# Substitutions in a nanobody modelled against an ArsR family regulator

The target was an ArsR family transcriptional regulator from an unclassified Marinobacter.

Target sequence: MKKEAPAATAKRLRKYITPRHRRLIVALLIGPLPRETADRVAGASNSPHYIRDLRDKFHLNIYTERVERIDRDGHSTRPGIYHLQADSRELAELLISSALPDWPTPDDDTRG

Starting nanobody (numbered sequentially, not by an antibody scheme): EVQLVESGGGLVQAGGSLRLSCVASGIISDGDLMAWYRQPPGNERDWVATILFDRTGYADSVKGRFTVSRDNAKNTLYLQMNSLEPEDTATYYCWDDNRNIWGQGTLVTVSS

The two are predicted to dock like this:
Amino acid sequence: MKKEAPAATAKRLRKYITPRHRRLIVALLIGPLPRETADRVAGASNSPHYIRDLRDKFHLNIYTERVERIDRDGHSTRPGIYHLQADSRELAELLISSALPDWPTPDDDTRG
Amino acid sequence: EVQLVESGGGLVQAGGSLRLSCVASGIISDGDLMAWYRQPPGNERDWVATILFDRTGYADSVKGRFTVSRDNAKNTLYLQMNSLEPEDTATYYCWDDNRNIWGQGTLVTVSS
């Protein structure tokens, strides 16, 4: 039984990708993504919701690393760091490329 | 009206280097996701490199050879391309995600 090829998956899923999803995928492709940075990238305080979408709807393998830290008030916190797994990089790259607007055409005088 | 203008493309022999520039007509900031994409002749576009805050990411095909950077004081995104190969021949486009705009592209031709 063969899995669907990443290119076919990306074509099927591209219409569901929002700009917030795309920015998060790009950020994950860059490297480990702390939750605080993910919120800034998504432009909302609800980045875990978008990360769940990337896992469940877009089939991206994203590992959440928990790192204990001491905040400026001396309290222990465990912020998440998201890691796109290597087996999802091809799909992620195809998803972001598929979702971008068409690039400009030279001398496109037909646009009003 | 903000525009992006790429420059620095040209003809170079394999093993050579080029530095591309992308000048924005508006203010850019660290929070702006900016990227380089390329379209090889007769092929679909490929992601090349992205910068977001102080984080940079690269496609596997250019890792170790290309460096993306930006100078916010000059509203300019750069792509330093070293150890160029014929397979790097493409039109290179600058992308600004915050403004949802492309530049017009700059052609890089790498001869063997």

All structures and outcomes described here are predictions from a structural model, and none was verified by measurement.

## F53→R, R55→L and D97→S

With F53→R, R55→L and D97→S, predicted binding came out far weaker than for the reference, initially the starting nanobody. In the reference, CDR2 residue F53 lay against target T37 and R40, while R55 hydrogen-bonded to the backbone of target A27, G31 and P32. In CDR3, D97 formed salt bridges with target R22 and R23. The variant could not be placed reliably, perhaps because it removed an acid and added a positive charge near target arginines.

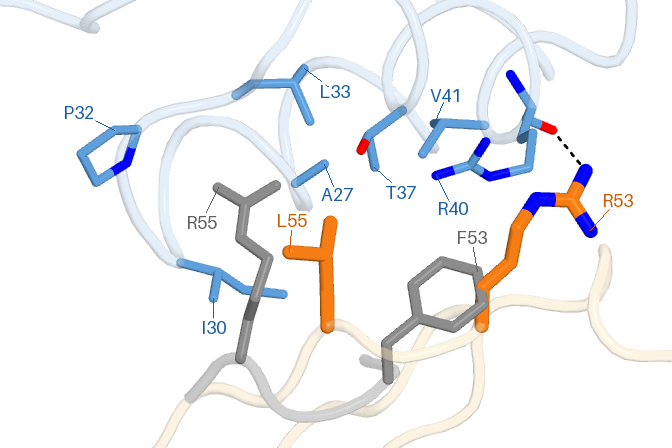
R55→L and F53→R near target I30, P32, T37 and R40, with old side chains gray, new ones orange and target residues blue. Here and below, any dashes link polar atoms that lie close in one sampled model; some don't hold up in repeat predictions, and the text doesn't count them.

## F53→Y and G57→D

With F53→Y and G57→D, modelled binding weakened, and the pose became uncertain. Tyrosine preserved the ring that had met target T37 and R40. Aspartate put a charge where CDR2 glycine had grazed hydrophobic target I30, plausibly the more disruptive change.

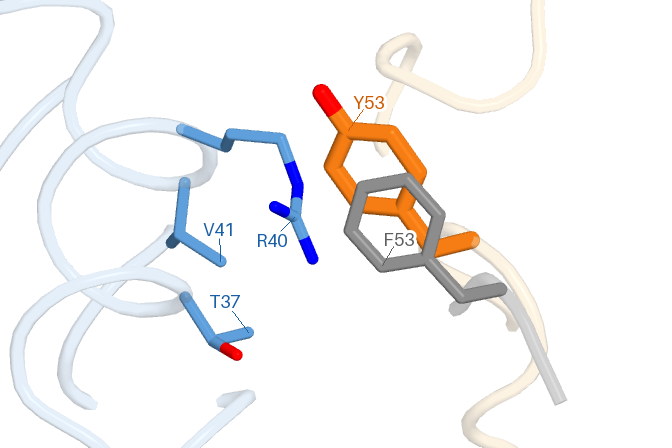
F53→Y beside target T37, R40 and V41.

## T50→R, L52→I and G57→Y

Together, T50→R, L52→I and G57→Y pushed predicted binding sharply downward. In CDR2, T50 had rested on target V26 and I30, with L52 and G57 brushing the same patch. No dependable pose emerged, and arginine and tyrosine may have been too large for this nonpolar surface.

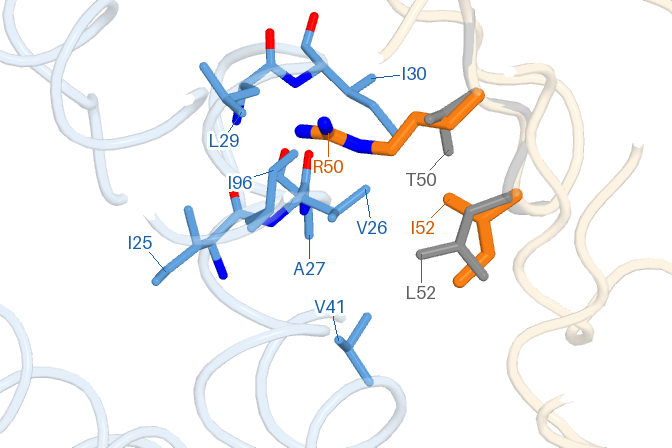
T50→R and L52→I overlaid on the reference pose near target V26, A27, I30 and V41.

## T56→F, G57→T and Y58→F

With T56→F, G57→T and Y58→F, computed binding was weaker than for the reference. These CDR2 positions had only skimmed target I30 (56 and 57) and R89 (58), so lost contacts hardly explained the unresolved pose. Replacing glycine may have restricted the backbone.

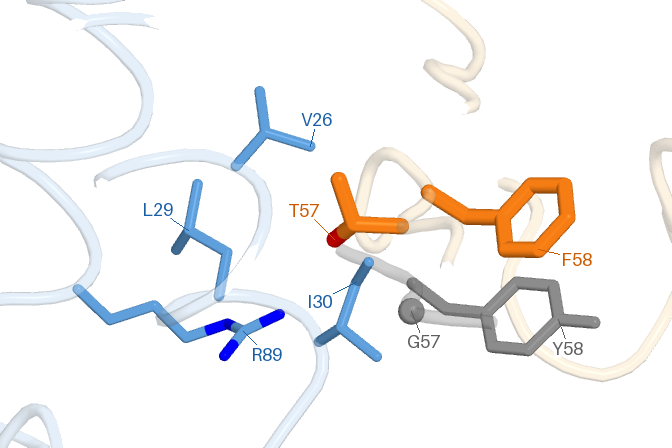
G57→T and Y58→F near target L29, I30 and R89.

## T56→W, W95→V and D97→W

With T56→W, W95→V and D97→W, predicted binding held steady. W56, like threonine, only grazed target I30. In CDR3, valine gave up the packing of W95 on target L100 and P101. W97 lost the salt bridges but covered those residues as well as target R22, R23 and V26, suggesting that one tryptophan compensated for the other. Framework hydrogen bonds from Q39 to target W103 and from W102 to target P101 disappeared. The reference was retained.

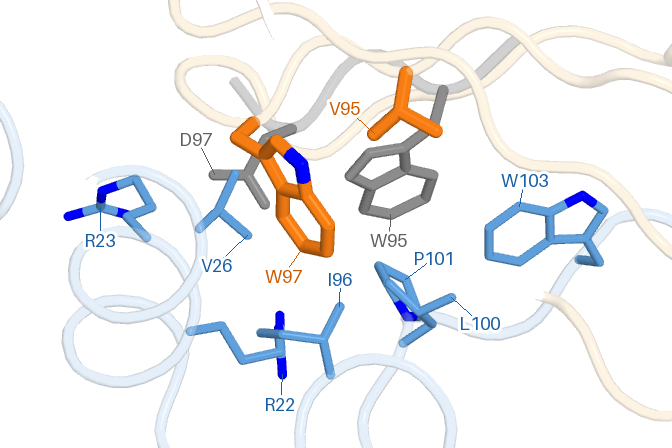
D97→W and W95→V among target R22, R23, V26, L100 and P101.

## G57→F and Y58→K

The pair G57→F and Y58→K lowered modelled binding and left the placement unclear. Phenylalanine added bulk beside target I30, and lysine brought a positive charge to a position bordering target R89. Either crowding or repulsion could have contributed.

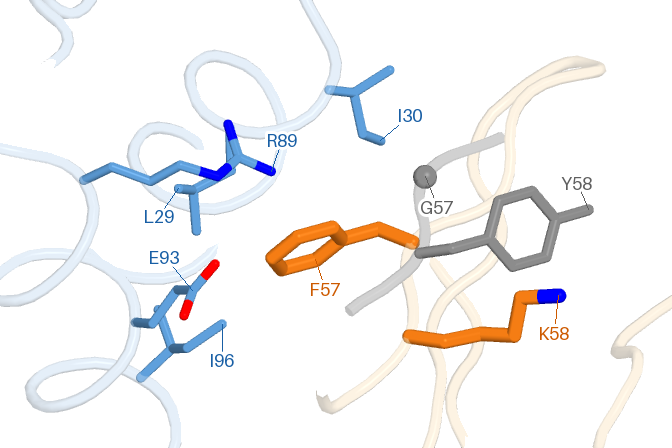
G57→F and Y58→K near target I30, R89 and E93.

## L52→D, R55→D and T56→Y

With L52→D, R55→D and T56→Y, predicted binding fell far below that of the reference, without a reliable pose. L52 had lightly touched target A27, I30 and V41, and R55 and T56 also adjoined I30. Desolvating carboxylates against this hydrophobic patch was probably costly.

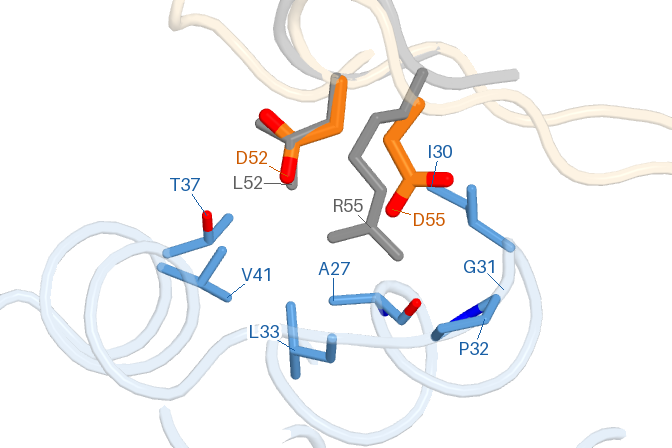
R55→D and L52→D overlaid on the reference pose near target A27, I30, P32 and V41.

## R55→K, G57→N and N100→L

With R55→K, G57→N and N100→L, computed binding weakened greatly, and the complex was poorly defined. Lysine kept the charge of R55, and CDR3 residue N100 had made only glancing contact with target R22 and P101. The cause was not isolated, although every design replacing G57 had so far fared poorly.

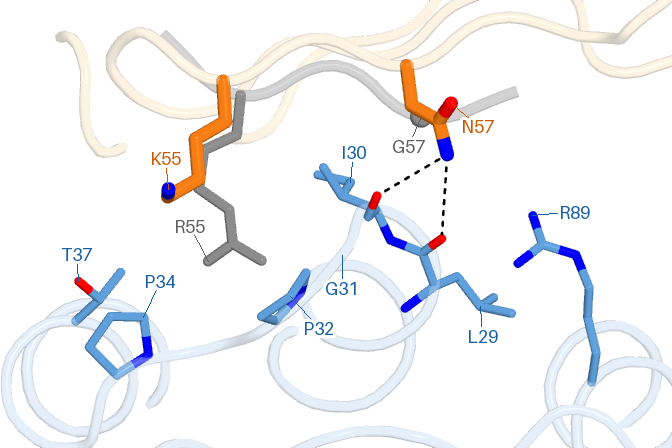
R55→K and G57→N near target I30, G31, P32 and R89.

## F53→Y, D97→E and N98→S

In combination, F53→Y, D97→E and N98→S moved predicted binding upward, and this design became the reference. Y53 exchanged packing for a hydrogen bond to target R40. The longer E97 lay along target R22 and R23, keeping a salt bridge only with R22. Neither residue at CDR3 position 98 made lasting contact.

In the framework, Y37 gained a hydrogen bond to target R22, and the W47 backbone gained one to target S97. Binder R45 and W102 lost theirs to target P101, and binder D60 approached the like-charged target E93. The gain with Y53 present suggested that G57→D had caused the earlier decline.

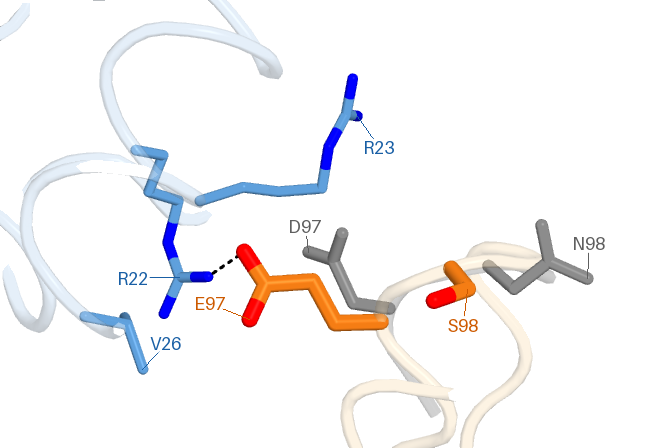
D97→E and N98→S near target R22, R23 and V26.

## T50→Q and N100→Y

With T50→Q and N100→Y, modelled binding came out much weaker than for the reference, and no clear pose was found. Glutamine placed a longer, polar side chain at target V26 and I30, where threonine had fitted. Tyrosine also replaced an asparagine that now hydrogen-bonded to target D102.

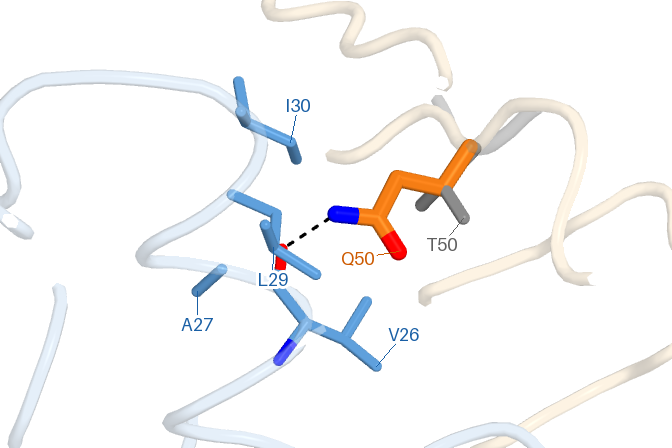
T50→Q beside target V26, A27, L29 and I30.

## L52→W, R55→M and N100→T

With L52→W, R55→M and N100→T, predicted binding improved, giving a new reference. W52 packed against target V41, which leucine had scarcely reached. M55 still lay on target I30 without arginine's backbone hydrogen bonds, and T100 lost the bond to target D102. Those polar contacts thus appeared dispensable, possibly offset by greater hydrophobic coverage.

Elsewhere, binder R45 engaged target S97 and binder Q39 packed on target W103. Binder L33, Y37 and T50 lost contact with target R23, R22 and I30, respectively.

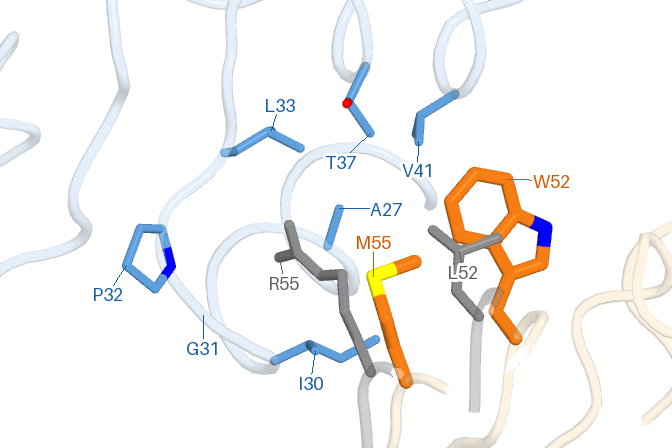
R55→M and L52→W near target I30, P32, T37 and V41.

## Y58→F and S98→N

Together, Y58→F and S98→N raised computed binding, and both were carried forward. F58 kept the backbone hydrogen bond that Y58 had by then formed with target R89, and the restored N98 made no stable contact, so local contacts did not explain the gain. Binder L33 and Y37 recovered their contacts with target R23 and R22, and binder W102 bonded to the backbone of target D102. Binder R45 no longer packed on target S97.

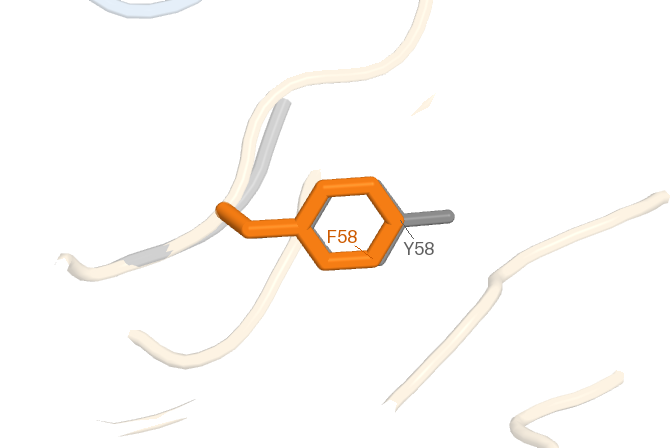
Y58→F, with no target residue close enough to be drawn.

## W95→M and E97→W

With W95→M and E97→W, predicted binding was far weaker than for the reference, and the pose was uncertain. The design removed both the ring on target L100 and P101 and the salt bridge to target R22. W97 had been tolerated alongside V95 in the starting background, so any compensation apparently depended on its surroundings.

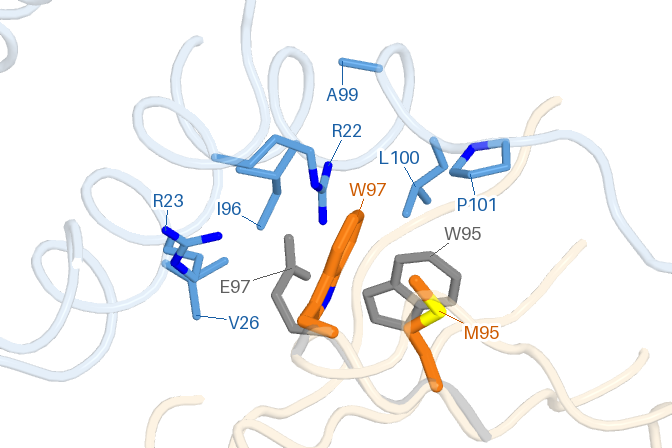
E97→W and W95→M overlaid on the reference pose near target R22, R23, L100 and P101.

## L33→Y, T50→E and F58→Q

With L33→Y, T50→E and F58→Q, modelled binding deteriorated markedly, leaving no trustworthy pose. CDR1 residue L33 had rested on target R23, where tyrosine may have been too bulky, and glutamate introduced a charge at nonpolar target V26 and I30. Glutamine could in principle have kept the backbone bond of F58 to target R89.

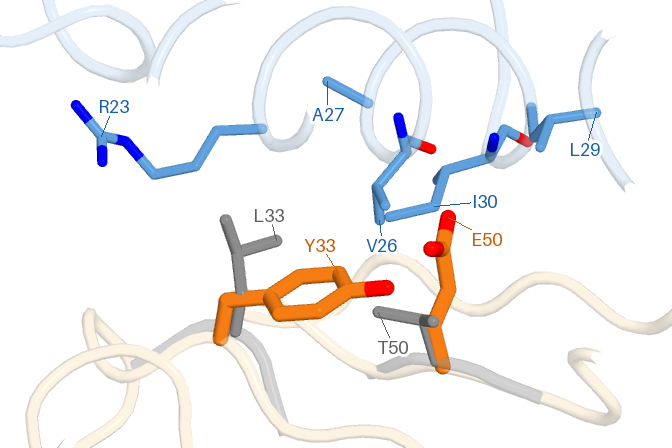
T50→E and L33→Y overlaid on the reference pose near target R23, V26 and I30.

## L33→F, G57→N and E97→L

Combined, L33→F, G57→N and E97→L drove predicted binding steeply down. The design enlarged the residue on target R23, replaced the glycine beside target I30 and removed the acid paired with target R22. Without a reliable pose, their effects could not be separated.

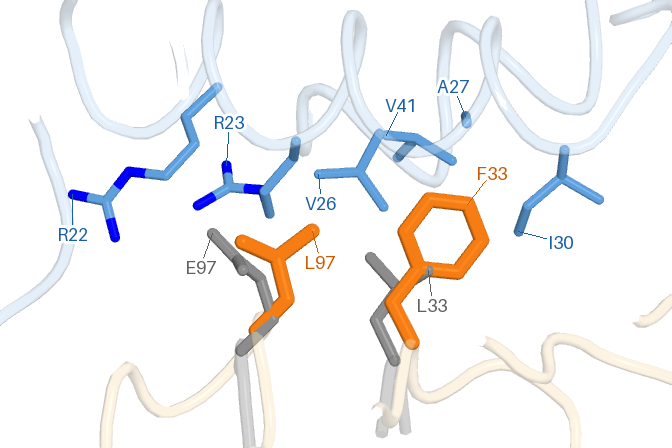
L33→F and E97→L near target R22, R23 and V26.

## L33→Y and G57→D

With L33→Y and G57→D, computed binding came out well below that of the reference, with an ill-defined pose. Although the binder's E97 was intact, an aromatic ring at target R23 and an acid beside target I30 appeared incompatible with this arrangement, singly or together.

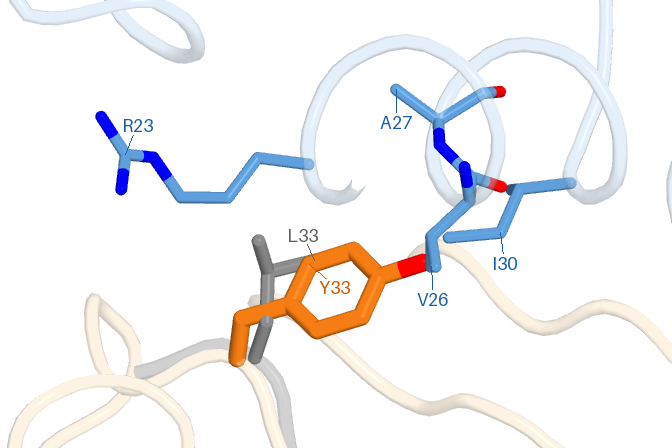
L33→Y overlaid on the reference pose near target R23, V26, A27 and I30.

## Y53→R and E97→L

With Y53→R and E97→L, predicted binding weakened severely, and the nanobody could not be positioned with confidence. Y53 no longer made persistent contact in the reference, but leucine abolished the salt bridge to target R22. Both substitutions made the binder more positive, which probably suited the arginine-rich target surface poorly.

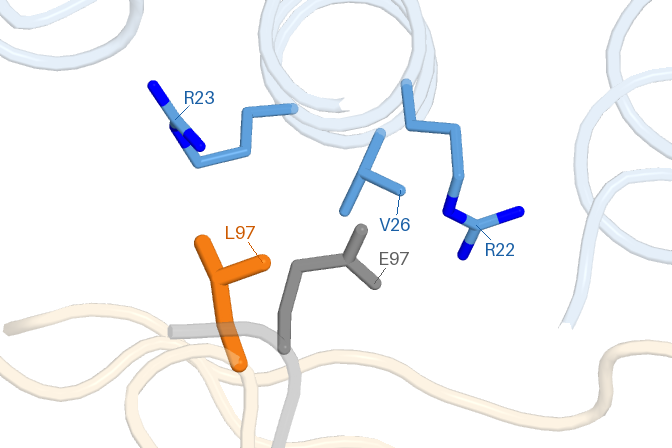
E97→L overlaid on the reference pose near target R22, R23 and V26.

## W52→L, M55→K and E97→D

Together, W52→L, M55→K and E97→D reduced modelled binding. L52 only brushed target I30 and V41, whereas tryptophan had covered target T37 and V41. K55 packed on target I30, which methionine by then only grazed. D97 bridged both target R22 and R23, but binder Y37 lost its hydrogen bond to R22. The added salt bridge apparently did not offset these losses.

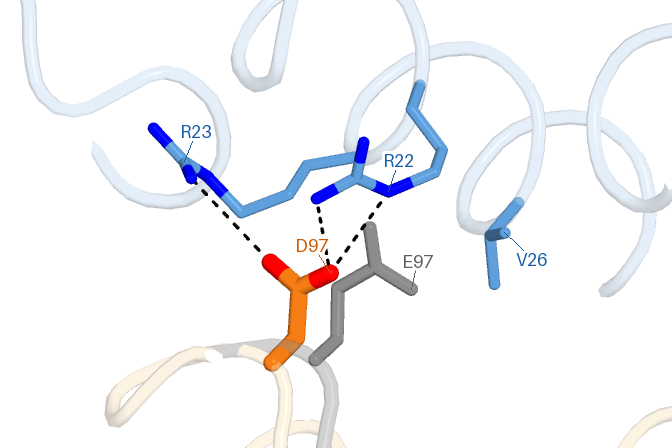
E97→D beside target R22, R23 and V26.

## L33→K and T56→S

With L33→K and T56→S, predicted binding was much weaker than for the reference. S56 grazed target I30 as threonine had. K33 replaced leucine's packing on target R23 with a hydrogen bond to its backbone. Lost nonpolar contact and a positive charge near arginine were the likelier causes.

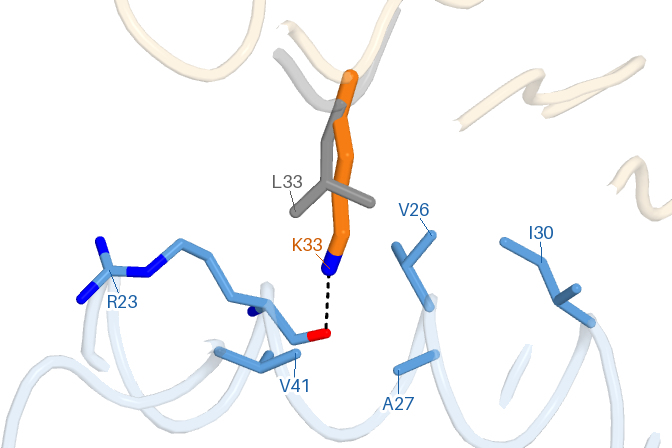
L33→K near target R23, V26 and A27.

## Final design and target preferences

The best design was the one produced by Y58→F and S98→N. Relative to the start, it carried L52→W, F53→Y, R55→M, Y58→F, D97→E and N100→T. Its predicted binding was far stronger, although confidence in the interface was only moderate.

Final sequence: EVQLVESGGGLVQAGGSLRLSCVASGIISDGDLMAWYRQPPGNERDWVATIWYDMTGFADSVKGRFTVSRDNAKNTLYLQMNSLEPEDTATYYCWDENRTIWGQGTLVTVSS

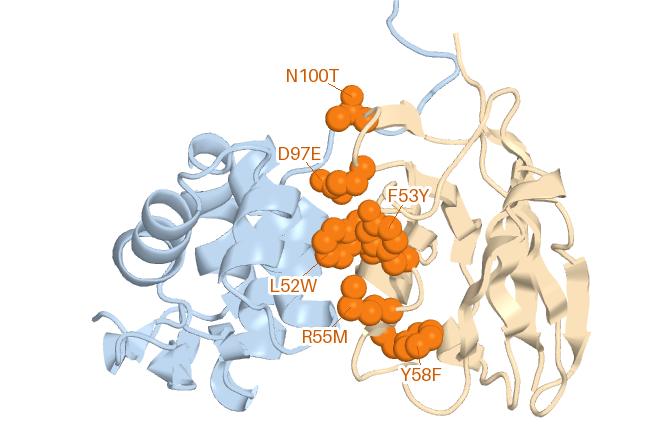
The final complex, with the target pale blue, the binder pale orange and side chains differing from the start as orange spheres.

The predictions favored an acid at binder position 97, preferably glutamate, facing target R22, and leucine at 33 against target R23. On the nonpolar patch, they favored compact T50 at target V26 and I30, glycine at 57, and large hydrophobic W52 at target T37 and V41, accompanied by M55. Binder Y37, Q39, R45, Y93, W95 and W102 held the target loop spanning L100 to P104, largely through aromatic packing. Binder W47 covered target L29, E93 and I96, while D60 and the F58 backbone engaged target R89.

The predictions disfavored aromatic residues or lysine at binder position 33, long polar or charged residues at 50, acids at 52 and 55, and arginine at 53. Replacing G57 always accompanied a decline, as did losing the acid at 97 except in the design pairing W97 with V95. Because substitutions were always made in groups, these preferences remained inferences.